Design review of a nanobody against a bacterial PPC domain-containing protein

This site posed a problem of mixed chemistry. Lysines, glutamates and histidines lay among aromatic and aliphatic side chains, so a binder had to cover greasy surface while finding partners for the polar groups it buried. All structures and binding outcomes described here were predicted from models of the complex, and none was measured.

Target sequence: MIIKRINQNQFLLRIEPEEELFTALLNFAKKYKINSGFFYGIGASKKCLIGRYNEKKKDYDWFEIKKQMEIGSLIGNLTLKENHHYLHIHATLGDKSLKAISGHLKELIVFPTCEIMFFAFKNKVKREFDEITNLFLIN

Starting nanobody: EVQLVESGGGLVQPGGSLRLSCAASGGISSSDEVGWFRQAPGKEREFVAAIIALRGYTAYADSVKGRFTISADNSKNTAYLQMNSLKPEDTAVYYCAKDSERGYKDWGQGTLVTVSS

Numbering runs sequentially along each chain and follows no antibody scheme. Each step was made on the best design so far, called the reference.

As a result of the first step, Y57N with Y104V, a great deal of predicted affinity was lost. In CDR2, the binder's Y57 had rested against target L26, K30, H84 and H85 and hydrogen-bonded to H85, while Y104 in CDR3 had met target F136. With both rings gone, the nanobody could not be placed reliably. The pair was dropped, and this step could not divide the blame.

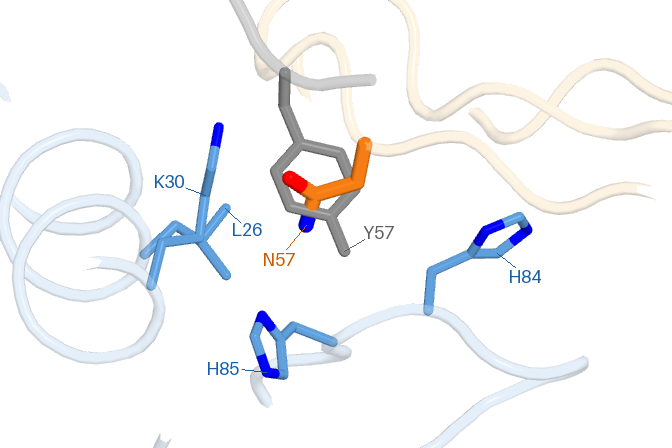
Y57N is shown with target L26, K30, H84 and H85, with the old side chain gray, the new one orange and target residues blue. The close-ups each come from a single predicted structure, whose polar contacts are dashed; the text follows the consensus of the predictions, so the two can differ.

All told, the K105R variant was predicted to bind about as well as the reference. This CDR3 lysine had only grazed target N134. Arginine formed a salt bridge with target E82, but binder Y104 lost contact with target F136. The changes may have offset each other, and lysine stayed.

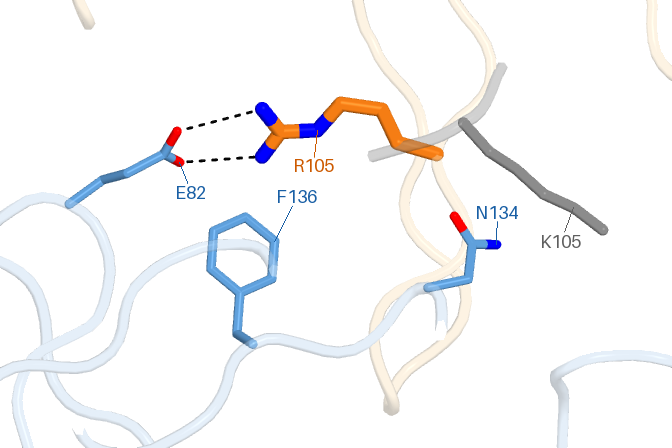
K105R is shown with target E82, N134 and F136.

Following L54A in CDR2, the target was expected to be bound better. Leucine had brushed target E107, and alanine brushed T23 instead, so the contacts did not explain the gain. Shedding a bulky, little-used side chain may have helped the loop settle. L54A entered the reference.

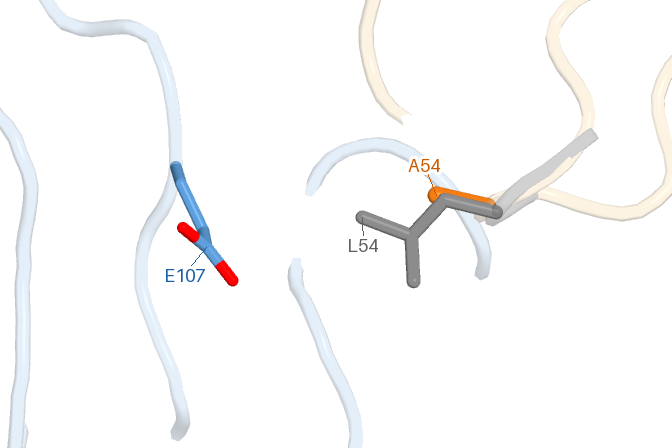
L54A is shown with target E107.

The next mutation, R55Y, was predicted to be affinity-reducing. This CDR2 arginine had formed a salt bridge with target E20, lain against F22 and T23, and hydrogen-bonded to the K106 backbone. Tyrosine kept that backbone bond and touched E20, F22 and L26, but it carried no charge. The missing salt bridge was a plausible cause, and arginine stayed.

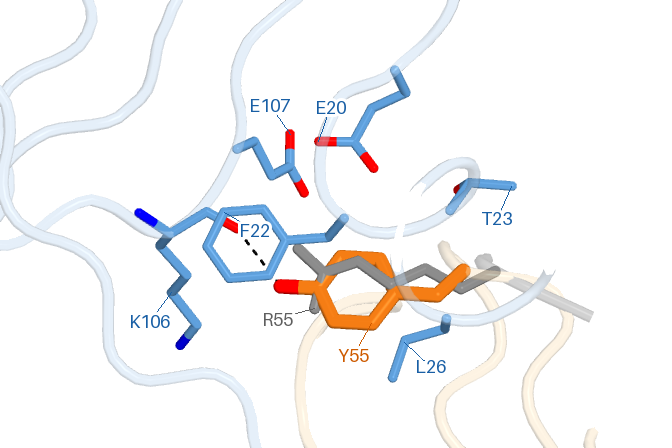
R55Y is shown with target E20, F22, T23, L26, K106 and E107.

Y57N alone was judged likely to be highly detrimental to binding. No dependable pose emerged, so this mutation was enough to reproduce the outcome of the first step. Asparagine can hydrogen-bond, but it presumably lacked the reach and flat surface to span the target's helix at L26 and K30 and its strand at H84 and H85. Tyrosine was retained.

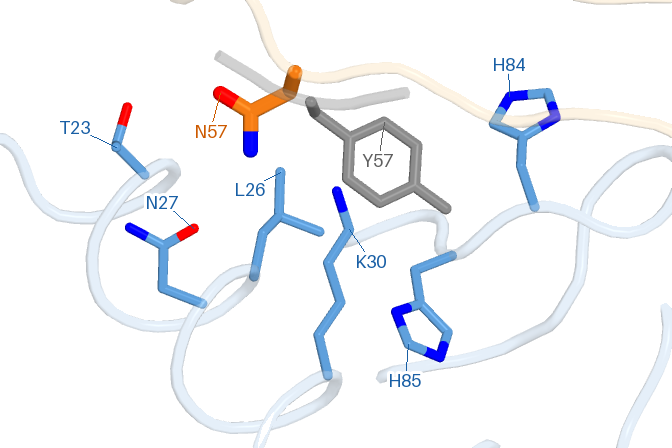
Y57N is shown with target T23, L26, N27, K30, H84 and H85.

For R55T, the model expected binding to fall sharply, and it found no convincing placement. Threonine was probably too short to replace either arginine's pairing with target E20 or its cover over F22 and T23. Tyrosine had at least supplied bulk, which might explain its milder penalty. The reference was unchanged.

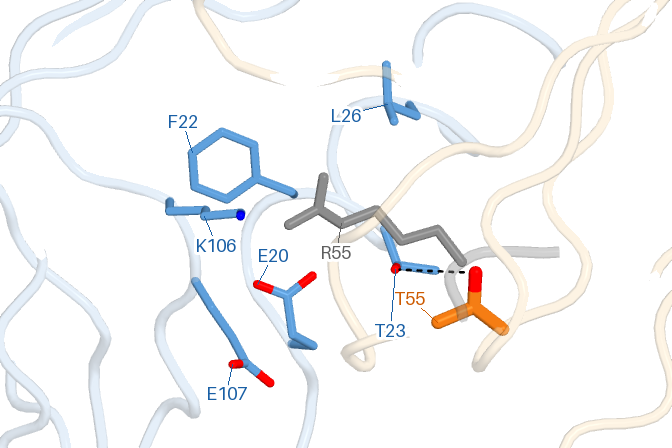
R55T is shown with target E20, F22, T23, L26, K106 and E107.

As a result of T58S with K105L, predicted affinity was lost. Position 58 in CDR2 kept its backbone hydrogen bond to target K30. Leucine at 105 traded a glancing contact with target N134 for one with F129, while binder Y104 left target F136. The new hydrophobic contact did not yield a net gain, though neither mutation could be singled out. Both were discarded.

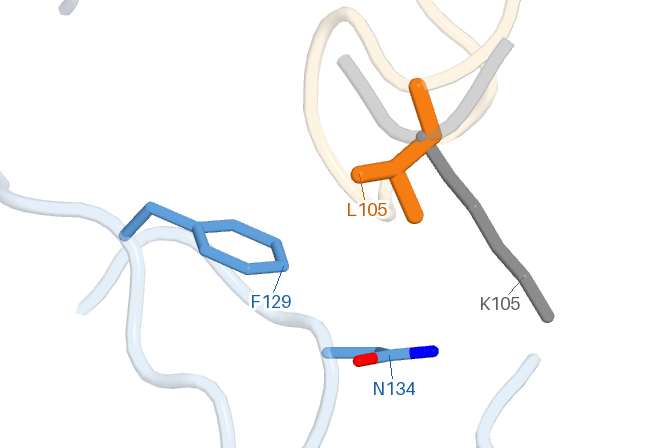
K105L is shown with target F129 and N134.

All told, the Y104R variant was modelled as binding much like the reference. Tyrosine had lain against target E82 and F136, whereas arginine only skimmed N134. Binder E101 gave up its contact with target Y60 and its hydrogen bonds to Y86 and H104, but gained a salt bridge with K106. Binder E33 also came near the like-charged target E82. The interface seemed to rearrange at little net cost, and the mutation was not kept.

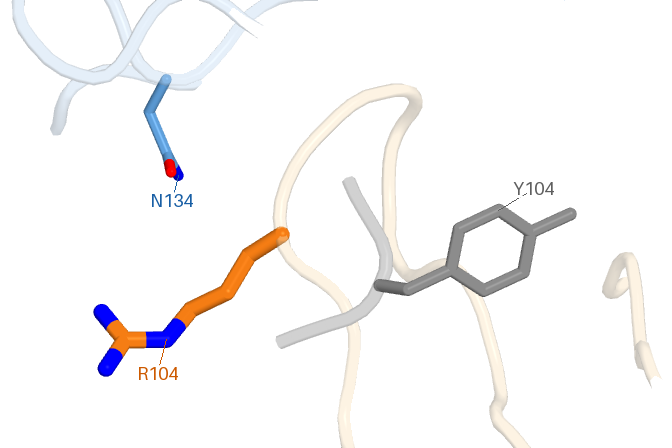
Y104R is shown with target N134, with the old binder laid onto the new pose.

Following E33G with Y57S, the target was expected to be bound far worse. E33 in CDR1 had formed a salt bridge with target K81 and both touched and hydrogen-bonded to H84. Without it and the Y57 ring, the modelled complex became unreliable. The earlier Y57N result made the lost tyrosine a sufficient suspect, leaving glycine's effect unknown. Neither was carried forward.

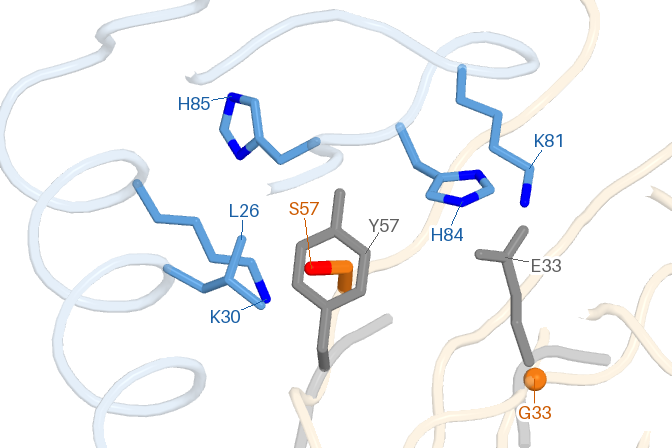
Y57S and E33G are shown with target L26, K30, K81, H84 and H85.

The pair E33S and T58W was predicted to be affinity-neutral. Serine lost the salt bridge to target K81 and scarcely reached H84, while tryptophan kept the backbone bond to K30. Framework F47 of the binder shifted from target H84 to N83, and binder Y104 left target F136. Either E33 mattered less than its contacts suggested or tryptophan compensated. The reference stood.

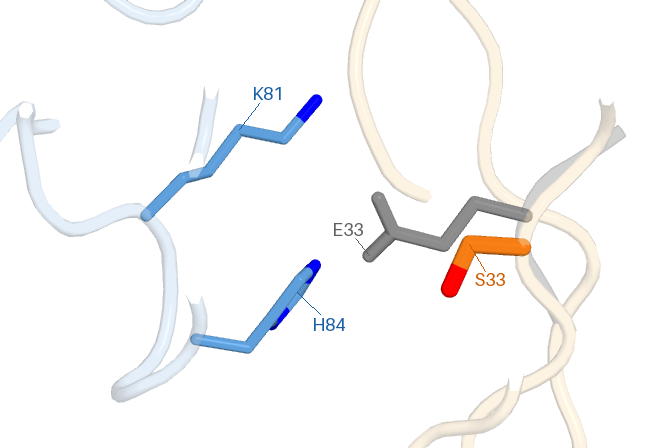
E33S is shown with target K81 and H84.

E33H was likely to be neutral for binding, according to the model. Histidine preserved the contact and hydrogen bond with target H84 but not the salt bridge with K81. Binder F47 again reached target N83, and Y104 again left target F136. This single mutation suggested that the charge at 33 was dispensable, perhaps because binder D99 also paired with K81. Glutamate remained.

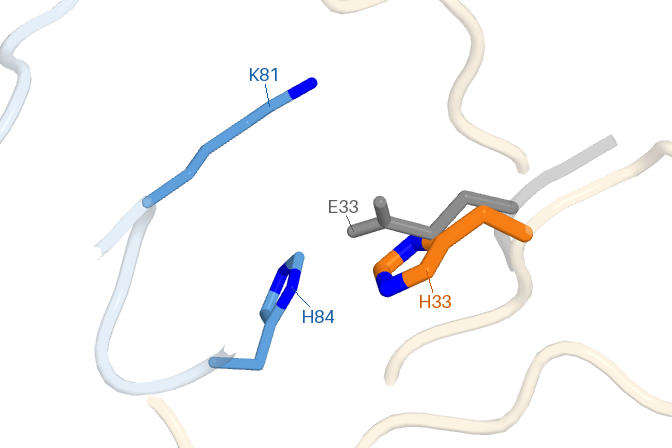
E33H is shown with target K81 and H84.

For R55Q, the model expected binding to fall steeply, and no trustworthy pose remained. Glutamine is polar and fairly long, but it is neutral and shorter than arginine. The position apparently needed reach across target F22 and T23, ideally ending in a positive charge beside E20. The mutation was rejected.

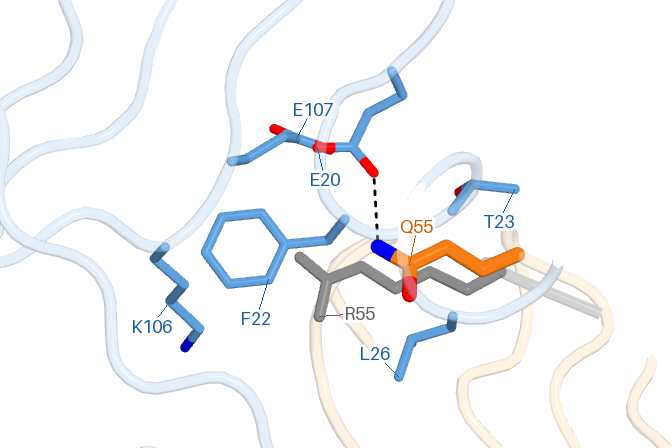
R55Q is shown with target E20, F22, T23, L26, K106 and E107.

As a result of S29F with G103S, a great deal of predicted affinity was gained. Position 29 in CDR1 made no consistent target contact before or after. In CDR3, glycine had only skirted target F129, N134 and F136, whereas serine hydrogen-bonded to both the backbone and side chain of N134. Binder S31 gained a hydrogen bond to target E107, and binder E101 settled against target Y86, although binder R102 and Y104 lost close contact with target D59 and E82, respectively. Serine offered the more direct explanation, but phenylalanine could have reshaped CDR1, and neither was tested alone. Both entered the reference.

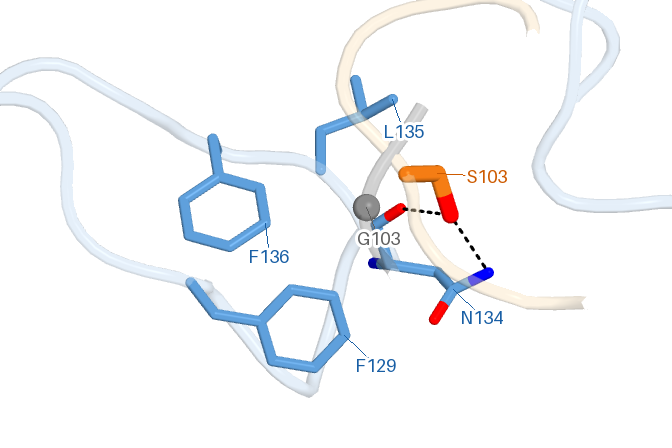
G103S is shown with target F129, N134, L135 and F136.

All told, the variant with Y57G and D99P was predicted to bind far more weakly, with no credible pose. Glycine removed the ring that lay between target L26 and H85. Proline removed the CDR3 salt bridge to target K81 and may have strained the loop. Either could have been damaging, and both were dropped.

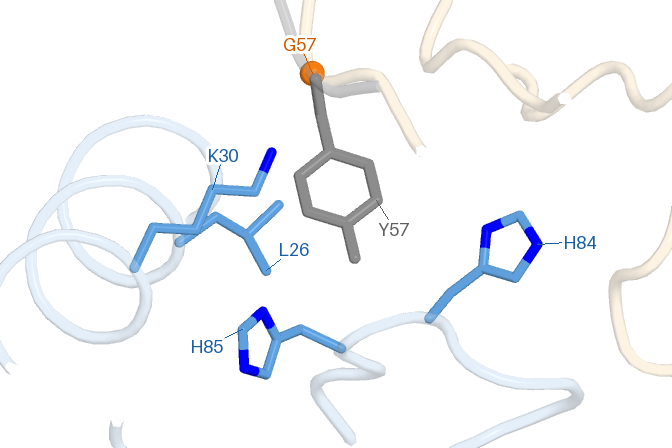
Y57G is shown with target L26, K30, H84 and H85.

Following S100Y, the target was expected to be bound worse. This CDR3 serine had hydrogen-bonded through its backbone to target K106, but tyrosine held no lasting contact. Binder S31 also lost target E107, and binder R55 lost target L26. The large ring probably disturbed the seating of the loops, so serine stayed.

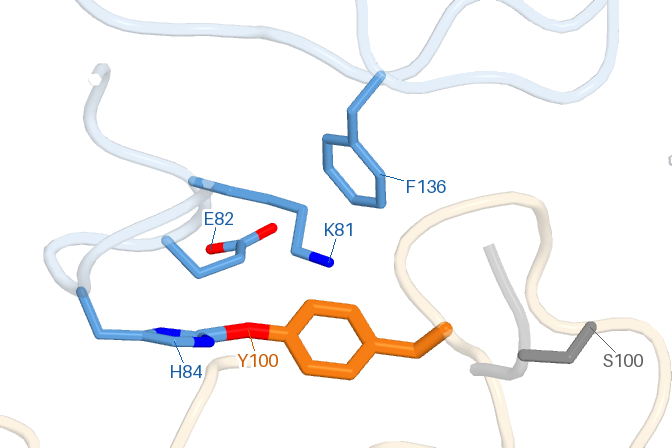
S100Y is shown with target K81, E82, H84 and F136, with the old binder laid onto the new pose.

D99H was predicted to be strongly affinity-reducing. Histidine still touched and hydrogen-bonded to target K81, but the salt bridge was gone. Binder R102 and S103 gained contacts with target D59 and F129, while R102 lost its hydrogen bond to target Y60, and binder S31 and E101 eased away from target E107 and Y86. A hydrogen bond seemed a poor substitute for the charge pair here, though the added bulk may also have hurt. Aspartate was retained.

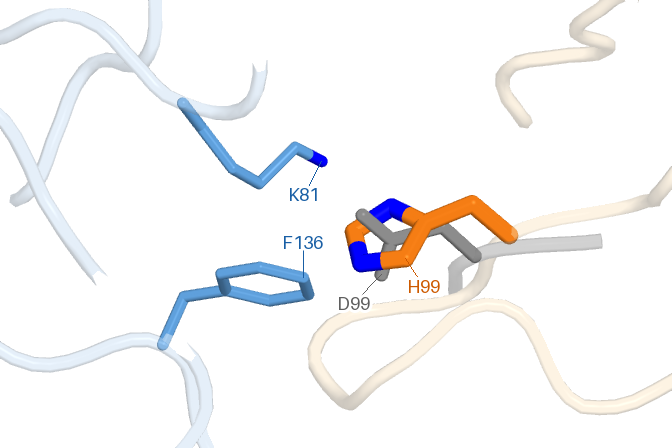
D99H is shown with target K81 and F136.

The best design overall carried S29F, L54A and G103S. It had a confidently modelled interface and was predicted to bind far better than the start.

Final nanobody: EVQLVESGGGLVQPGGSLRLSCAASGGIFSSDEVGWFRQAPGKEREFVAAIIAARGYTAYADSVKGRFTISADNSKNTAYLQMNSLKPEDTAVYYCAKDSERSYKDWGQGTLVTVSS

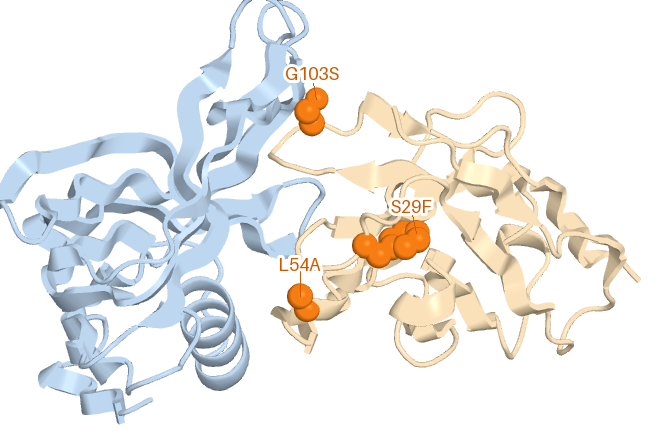
The whole final complex is shown with the target pale blue, the binder pale orange and side chains that differ from the start as orange spheres.

The predictions favored a binder anchored by tyrosine at 57 against target L26, K30, H84 and H85, arginine at 55 beside target E20 and F22, and aspartate at 99 paired with target K81. They also favored alanine at 54, a small residue at 100, and serine at 103 bonding to target N134, the last tested only alongside F29. Binder E101 and R102 covered the target's aromatic patch around Y60 and Y86 but were never varied. Positions 33, 58, 104 and 105 accepted some substitutions without predicted gain. The changes to avoid were shrinking 57, removing the charge at 55 or 99, and adding a bulky ring at 100.